# Fitting an antibody Fv to an OB domain

Exposed β-strands and loops pose a mixed chemical problem. At this site, aromatic and methionine side chains lie among lysine, arginine and aspartate, so a binder has to cover greasy surface while accommodating charges of both signs. The target is an OB domain-containing protein from Methanomassiliicoccales, possibly a single domain of it.

Target: MNFTIKEAPGIGVEMANVKKIVDLKDREEVTMEVEVVKIFAPREFIRKDGRPGKVRNIMVKDDTGDCRLALWDDDTDLIERLGITVGSRLRCQDCYVKQTDYGTDVGKGKKGSIALI

Starting Fv: VH: DVQLQESGPSLVKPSQTLSLTCSVTGDSSGLLGLSWIRKFPGNRLEYMGYVWIDGDANYNPSLKSRISITRDTSKNQYYLDLNSVTTEDTATYYCANLFRFYWGQGTLVTVSA VL: DIVLTQSPATLSVTPGNSVSLSCRASQSVNVRLHWYQQKSHESPRLLIKYASALESGIPSRFSGSGSGTDFTLSINSVETEDFGMYFCQQSPGTVYTFGGGTKLEIK

This is the structural model for those sequences.
């Protein structure tokens, strides 16, 4: 298998460093490929500064584990915009990892991306 | 830390409904649901089902006609109801989260006339 | 349902010796296979998650291996506190199943 379709040297070439859920470490930014297990409805909240916020949790898995993927604000619409359903496979690029007592949480940051694969 | 504790009757008569509560204490903000598992005499474990915090539930097909798993998020409690019990439902009942591998202490329920 | 078959049903061992416990799945579970220890009057204790990842606080004499359908829990130099029941469990996302267990007892 050739994971690169073209030879594009320089800054535009990213290593295909897909991490498995079991290998995620606290405070990392990672790329992961996962399957959607459960989609929750968006939930609204009020930030400390009074601005409205929105969060949408989804549970995702790979062959090594499960984690919660949080989508924030305008990103909560990605589910509908991309046609994501239970069973969809996603690539989550440049997502931030938080390890908690309850397990692994992953969030999409401003520079991150989510795509169907 | 999260703690799970089962409570309910230790003795139930045949044909009645077995009702158990799982109380969740500690910081439960990251828990998105709960499962019930039982262990029969003879050490066989059976997954009974789970409920997500939004109320969406999934049951072992072997129990689907008799089982209900619910929750009250304001009380941080989860409930198991098993209808029409027989002596074969005698078991130790556990609540657990199998995504995070938390288990309660277990509670023995005997079904006897 | 995915059936997990554990063997042997009972394993007698002298402390200090090493053992291996088998769990075979009726269809592939990839690496979503977990191992628990359960002593009398206790709840199950997670030892190994996802086939080979040792749970925090579990002694390093425990290890797991395998993928697909054939999985092994190994205990190097068994200690007296290791006696009890051992279960495997698979997590396919909808219906979880457990193996029938292996009883580890003193020889």
């Amino acid at each position: 298998m050739n994971f690169t379709i073209k030879e594009a040297p320089g800054i535009g070439v990213e290593m295909a460093n897909v991490k498995k859920i079991v290998d995620l470490k606290d405070r990392e930014e990672v790329t992961m490929e996962v399957e959607v297990v459960k989609i929750f409805a968006p939930r609204e909240f009020i930030r400390k500064d009074g601005r409205p916020g929105k969060v949408r949790n989804i549970m995702v898995k790979d062959d090594t584990g499960d984690c919660r993927l949080a989508l924030w604000d305008d990103d909560t619409d990605l589910i509908e915009r991309l046609g994501i359903t239970v069973g969809s496979r996603l690539r989550c690029q440049d997502c931030y990892v938080k390890q908690t007592d309850y397990g692994t949480d992953v969030g999409k940051g401003k520079k991150g991306s989510i795509a169907l694969i | 830390d999260v703690q799970l504790q089962e409570s309910g009757p230790s003795l139930v008569k045949p044909s009645q409904t077995l009702s158990l509560t799982c109380s969740v204490t500690g910081d439960s903000s990251g828990l998105l649901g709960l499962s019930w598992i039982r262990k029969f005499p003879g050490n066989r474990l059976e997954y009974m089902g789970y409920v997500w915090i939004d109320g969406d539930a999934n049951y072992n097909p072997s129990l689907k006609s008799r089982i209900s798993i619910t929750r009250d998020t304001s009380k941080n409690q989860y409930y198991l109801d098993l209808n029409s019990v027989t002596t074969e439902d005698t078991a130790t009942y556990y609540c657990a989260n199998l995504f995070r591998f938390y288990w309660g202490q277990g509670t023995l329920v005997t079904v006897s006339a | 349902d995915i059936v997990l078959t554990q063997s042997p049903a009972t394993l007698s061992v002298t402390p200090g010796n090493s053992v291996s416990l088998s769990c075979r799945a009726s269809q592939s579970v990839n690496v979503r296979l977990h191992w628990y220890q359960q002593k009398s009057h206790e709840s199950p204790r997670l030892l190994i998650k996802y086939a080979s990842a040792l749970e925090s606080g579990i002694p390093s004499r425990f290890s797991g291996s395998g993928s697909g359908t054939d999985f092994t829990l190994s205990i190097n130099s068994v200690e007296t506190e290791d006696f009890g029941m051992y279960f495997c469990q698979q997590s396919p996302g909808t219906v979880y199943t457990f193996g029938g267990g292996t009883k580890l007892e003193i020889k």

All structures and binding effects here come from computation, not measurement. H: and L: mark the binder's heavy and light chains, each numbered sequentially, and residues without a prefix belong to the target. Each mutant is made from the incumbent, the best design so far, and compared with it.

At the start, the heavy chain covers Lys38, Phe40, Met59 and Asp66 on the strands and reaches Tyr102 in a loop. The light chain meets the stretch from Lys61 to Asp66.

## CDR-L3 and CDR-H1

Serine in place of L:Gly93 is thought to leave the Fv about as able to bind as before. Neither residue keeps a steady contact with the target, so the added hydroxyl has no evident partner there. Elsewhere H:Trp52 picks up contact with Val37, without apparent benefit. The starting design remains the incumbent.

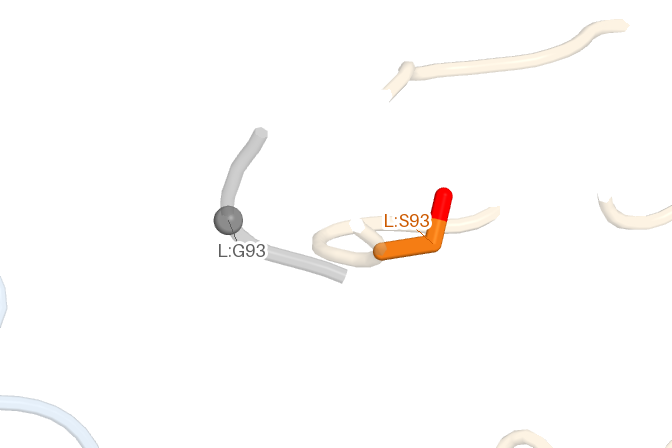
Serine in place of L:Gly93, with the old binder laid onto the new pose and no target residue near enough to draw; close-ups show the old side chain in gray, the new in orange and target residues in blue. The close-ups each come from a single predicted structure, whose polar contacts are dashed; the text follows the consensus of the predictions, so the two can differ.

For glutamate in place of H:Asp27, the call is that predicted binding is flat. The aspartate lies against Tyr102 and hydrogen-bonds to it, including through the backbone. The longer glutamate only grazes that residue, while H:Trp52 again reaches Val37. The lost hydrogen bonds seem to be worth little, perhaps because water can replace them.

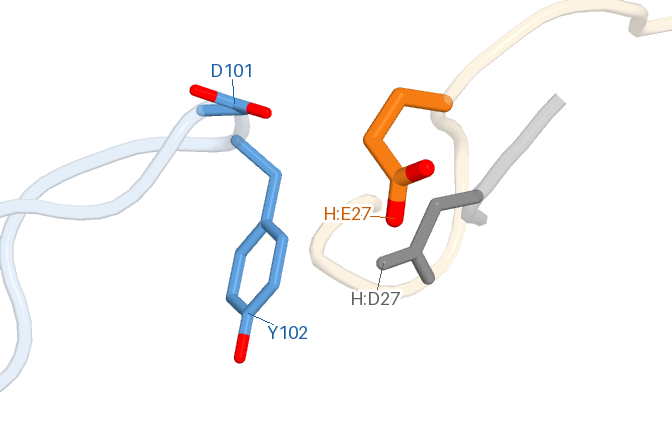
Glutamate in place of H:Asp27, with target Asp101 and Tyr102.

Per the model, asparagine in place of H:Asp27 moves binding neither up nor down. The amide keeps the hydrogen bonds to Tyr102 but gives up the close packing. Taken with the glutamate mutant, this suggests that neither the charge nor the exact length matters much here. H:Asp27 stays.

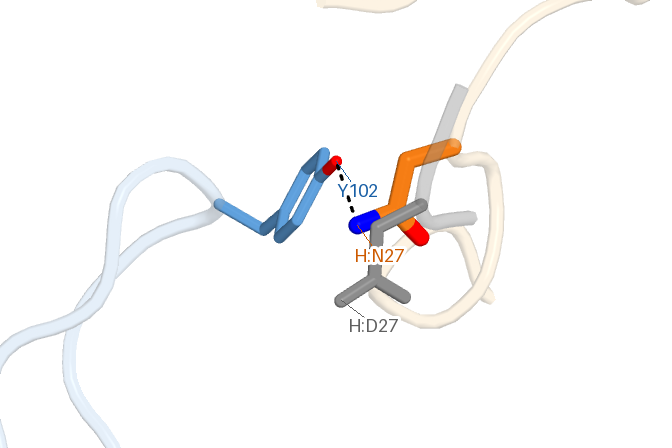
Asparagine in place of H:Asp27, with target Tyr102.

## CDR-L2

With tryptophan in place of L:Tyr50, the Fv is predicted to bind much like the incumbent. Both rings rest on Thr64 and Gly65, but the tyrosine's hydrogen bond to Asp66 gives way to one with the Thr64 backbone. H:Trp52 gains Val37, and L:Pro92 loses its backbone hydrogen bond to Lys61. The exchanges appear to cancel, and tyrosine is kept.

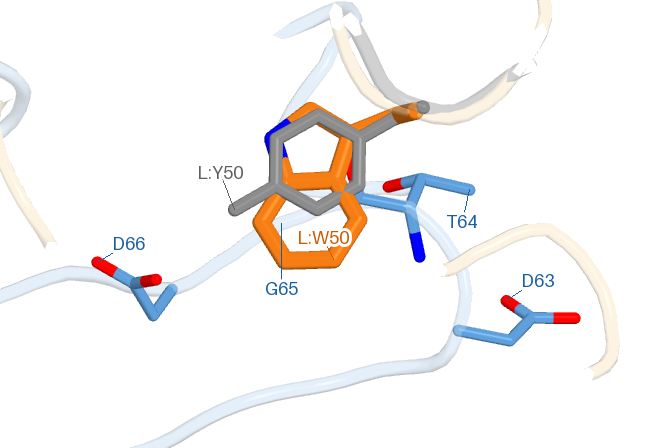
Tryptophan in place of L:Tyr50, with target Asp63, Thr64, Gly65 and Asp66.

## CDR-H2 and CDR-H3 over the strands

The mutant with leucine in place of H:Asp54 is expected to bind far more weakly than the incumbent. The aspartate forms a salt bridge with Lys38 and sits against Phe40. Leucine might suit the ring, but it offers the lysine no counter-charge. The mutant cannot be placed reliably on the target, so that explanation is an inference from the old contacts.

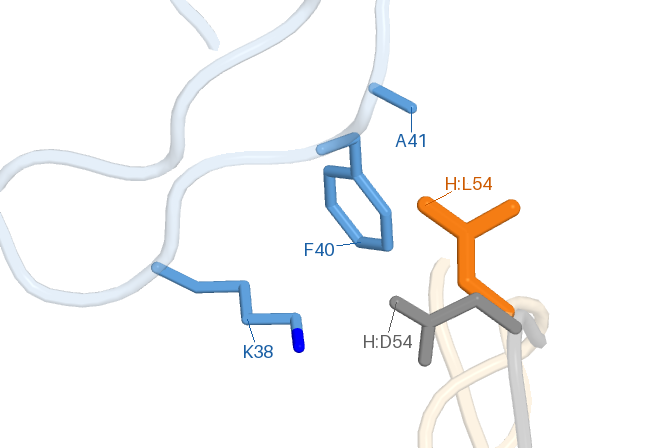
Leucine in place of H:Asp54, laid onto the earlier design's pose, with target Lys38, Phe40 and Ala41.

According to the prediction, tyrosine in place of H:Phe99 makes no real difference to binding. Either ring lies against Met59 and Asp66. The hydroxyl seems tolerated but forms no new hydrogen bond to the target, and phenylalanine stays.

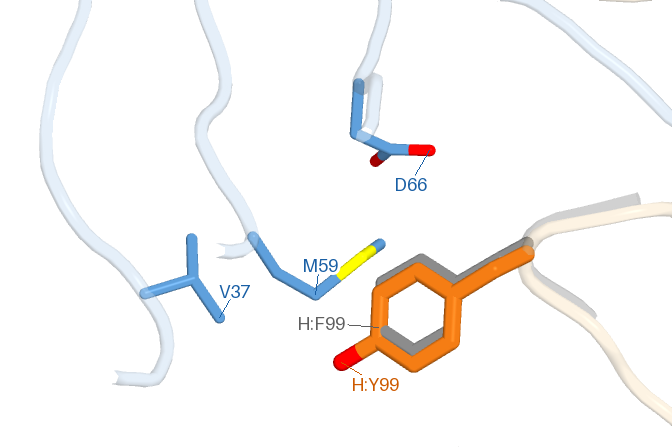
Tyrosine in place of H:Phe99, with target Val37, Met59 and Asp66.

Glutamate in place of H:Asp54 is predicted to leave the Fv far less able to bind. The negative charge survives, yet no dependable binding mode emerges. Charge alone is therefore unlikely to be enough: one extra methylene may carry the carboxylate beyond the spot where it can meet Lys38 while fitting beside Phe40.

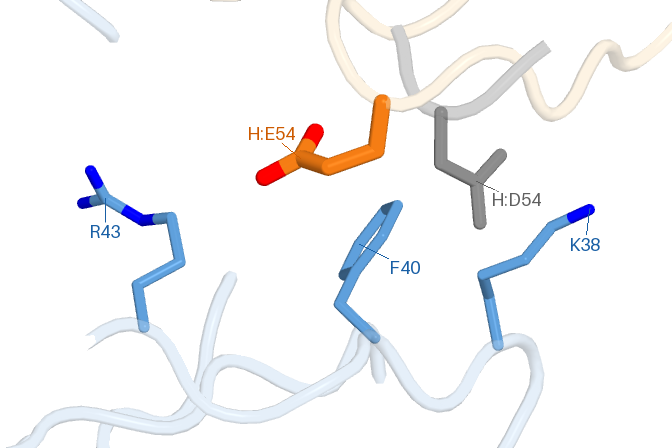
Glutamate in place of H:Asp54, with target Lys38, Phe40 and Arg43.

The computed call for asparagine in place of H:Asp54 is that binding is sharply down. This mutation preserves size and shape while removing the charge, so no salt bridge to Lys38 is possible, and the pose again becomes uncertain. The position appears to need both the charge and the short reach of aspartate, which is retained.

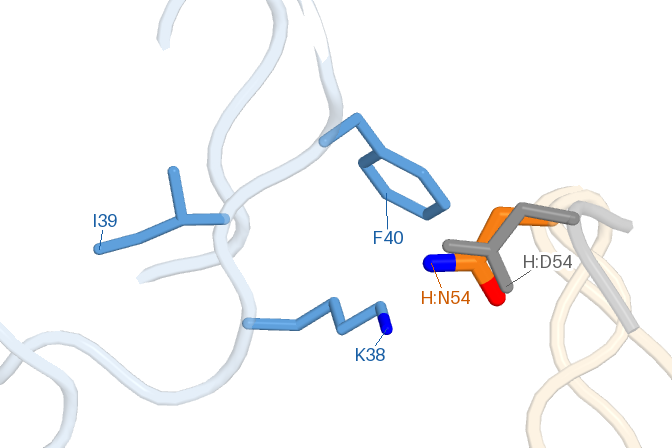
Asparagine in place of H:Asp54, laid onto the earlier design's pose, with target Lys38, Ile39 and Phe40.

With proline in place of H:Ile53, modelled binding moves downward. The isoleucine only brushes Phe40, so losing that contact hardly explains the drop, and the mutant's placement is unreliable. Proline restricts the backbone and removes an amide hydrogen, which may distort the loop between H:Trp52 and H:Asp54. The starting design is still the incumbent.

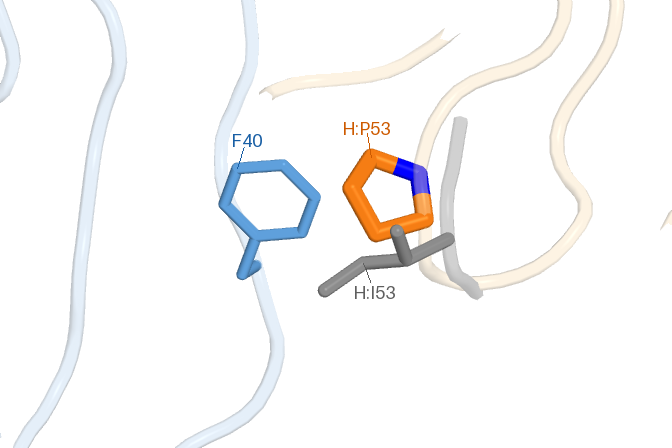
Proline in place of H:Ile53, with target Phe40.

## CDR-L2 and the neighboring contacts

Serine in place of L:Tyr50 is predicted to make the Fv bind more tightly. The ring's packing on Thr64 and Gly65 and its hydrogen bond to Asp66 disappear, leaving only glancing contact with Val22 and Thr64. L:Pro92 loses its bond to Lys61, while H:Ile53 settles against Phe40. The local contacts do not explain the gain, though a small residue may let the whole Fv seat differently. This mutant becomes the incumbent.

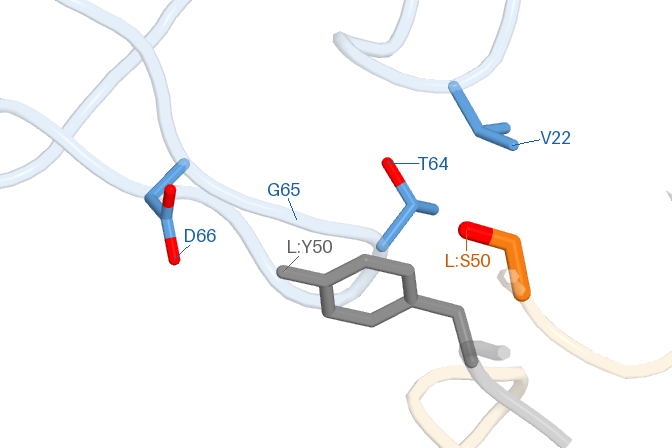
Serine in place of L:Tyr50, with target Val22, Thr64, Gly65 and Asp66.

## The heavy-chain loops

The mutant with isoleucine in place of H:Trp52 is expected to show much weaker binding than the incumbent. The broad indole spans Lys38, Phe40 and Met59, a good match for a lysine stem, a ring and a thioether. Isoleucine is hydrophobic too, but probably too small and too branched to cover that surface. No trustworthy pose is found, and tryptophan stays.

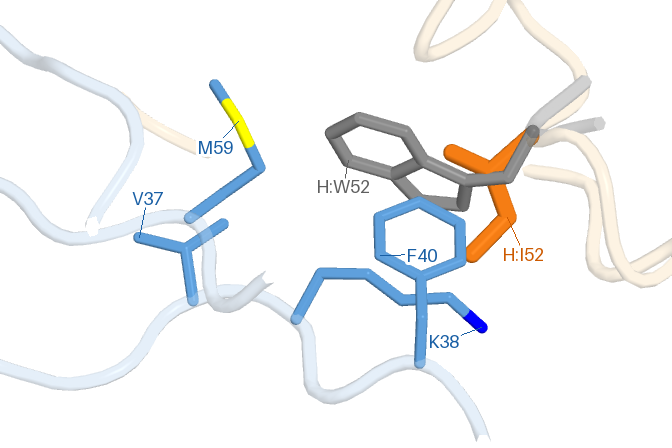
Isoleucine in place of H:Trp52, laid onto the earlier design's pose, with target Val37, Lys38, Phe40 and Met59.

According to the prediction, the mutant with phenylalanine in place of H:Gly30 binds better than the incumbent. Glycine scarcely reaches Arg68 and Tyr102, whereas the new ring lies against Tyr102. H:Asp27 loses its hydrogen bonds to that tyrosine, so aromatic contact seems worth more here, consistent with the earlier tolerance at H:Asp27. The incumbent now carries both L:Ser50 and H:Phe30.

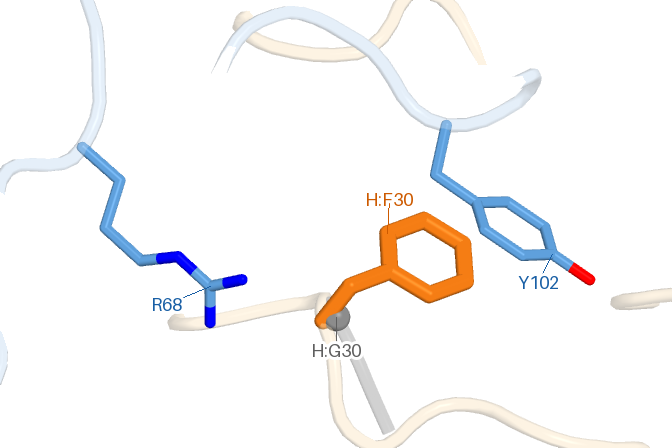
Phenylalanine in place of H:Gly30, with target Arg68 and Tyr102.

Glycine in place of H:Asp54 is thought to leave this new incumbent far less able to bind. Removing the side chain forfeits the Lys38 salt bridge and the contact with Phe40, and may loosen the loop. The model cannot settle on a pose. Since glycine adds no bulk, crowding cannot be the whole story at this position.

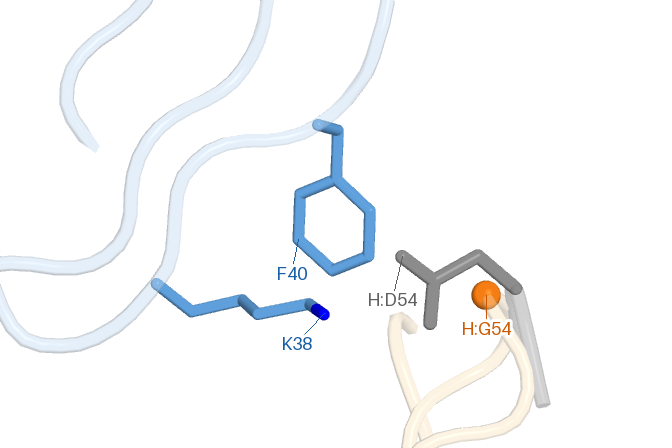
Glycine in place of H:Asp54, laid onto the earlier design's pose, with target Lys38 and Phe40.

For glutamate in place of H:Arg100, the computed call is that binding is down. In the incumbent, arginine lies along Tyr102 and Gly103, hydrogen-bonds to the Tyr102 backbone and forms a salt bridge with Asp105, although it sits near the like-charged Arg68. Glutamate keeps contact with Tyr102 and bonds to the Gly103 backbone, while H:Phe30 gains a backbone hydrogen bond to Arg68. Losing the Asp105 pairing probably outweighs these gains and the relief of repulsion. Arginine stays.

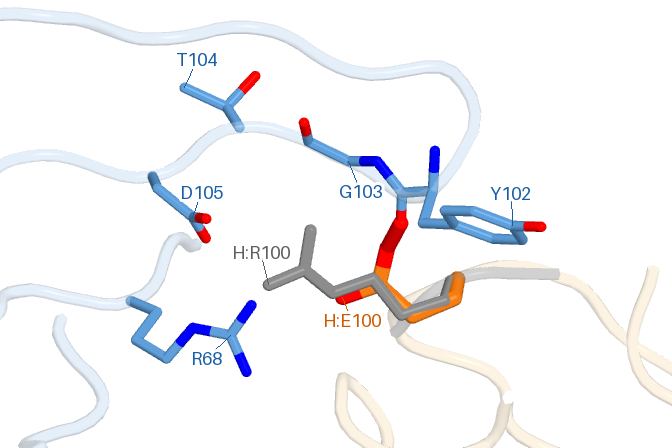
Glutamate in place of H:Arg100, with target Arg68, Tyr102, Gly103, Thr104 and Asp105.

Per the model, tryptophan in place of H:Asp54 sends binding steeply downward. An indole could in principle stack with Phe40 or lie along Lys38, but no credible arrangement appears. As with the other replacements here, the likely cause is the loss of a short carboxylate positioned for the lysine.

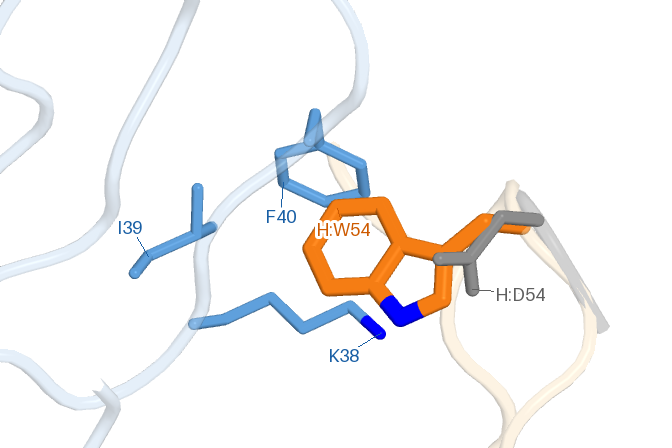
Tryptophan in place of H:Asp54, laid onto the earlier design's pose, with target Lys38, Ile39 and Phe40.

## CDR-L2 beside Thr64

With methionine in place of L:Ser50, the Fv is predicted to bind far more loosely than the incumbent. Serine lightly touches Val22 and Thr64, and methionine makes equally faint contact with Thr64 and Gly65. These contacts do not account for so large a drop. The result fits a preference for a small residue, but size is an incomplete explanation, since tyrosine and the larger tryptophan fare alike. Serine stays.

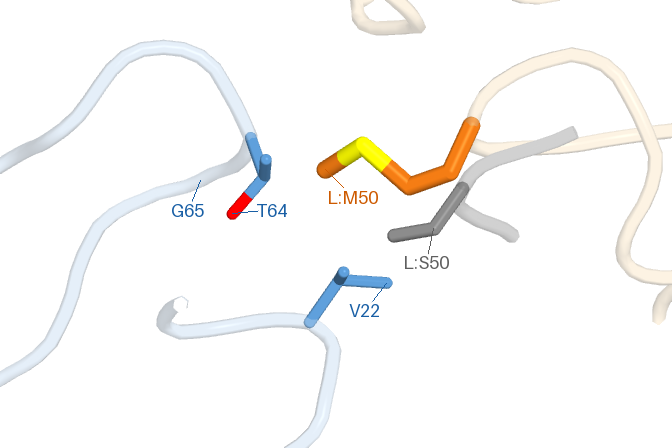
Methionine in place of L:Ser50, with target Val22, Thr64 and Gly65.

## The assembled interface

The best design carries serine in place of L:Tyr50 and phenylalanine in place of H:Gly30. It is predicted to bind far better than the starting Fv, though confidence in its modelled interface is only moderate.

Final Fv: VH: DVQLQESGPSLVKPSQTLSLTCSVTGDSSFLLGLSWIRKFPGNRLEYMGYVWIDGDANYNPSLKSRISITRDTSKNQYYLDLNSVTTEDTATYYCANLFRFYWGQGTLVTVSA VL: DIVLTQSPATLSVTPGNSVSLSCRASQSVNVRLHWYQQKSHESPRLLIKSASALESGIPSRFSGSGSGTDFTLSINSVETEDFGMYFCQQSPGTVYTFGGGTKLEIK

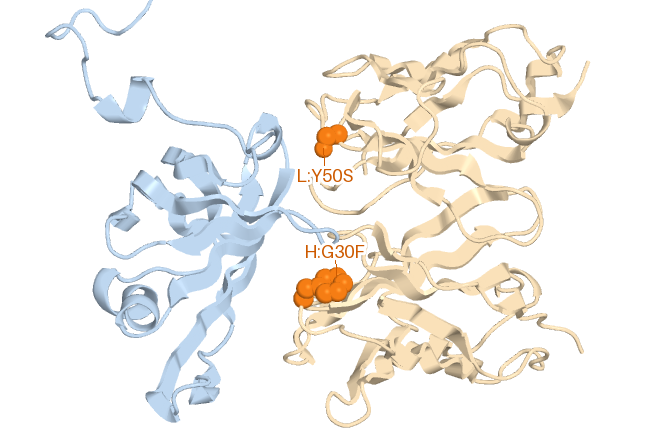
The whole final complex, with the target in pale blue, the binder in pale orange and the side chains that differ from the start as orange spheres.

## What this target wants from a binder

The predictions favor an interface built around Lys38, Phe40 and Met59. A broad aromatic at H:Trp52 covers that patch, and a short carboxylate at H:Asp54 pairs with Lys38. H:Asp56 also pairs with the lysine, and H:Leu32 and H:Ile53 add hydrophobic contact. At H:Phe99, over Met59 and Asp66, phenylalanine and tyrosine serve equally.

Around target Tyr102, the predictions favor an aromatic ring at H:Phe30, alongside the binder's own H:Tyr102, and a positive side chain at H:Arg100 that reaches Asp105. On the light chain, serine is the preferred residue among those tried at L:50. L:Asn30, L:Val31 and L:Arg32 engage the Asp63 to Gly65 stretch, though their importance is untested. H:Asp27 and L:Gly93 tolerate the modest changes tried.

The same predictions argue against replacing H:Asp54, even with glutamate or asparagine, and against isoleucine at H:52, proline at H:53, charge reversal at H:100 and methionine at L:50.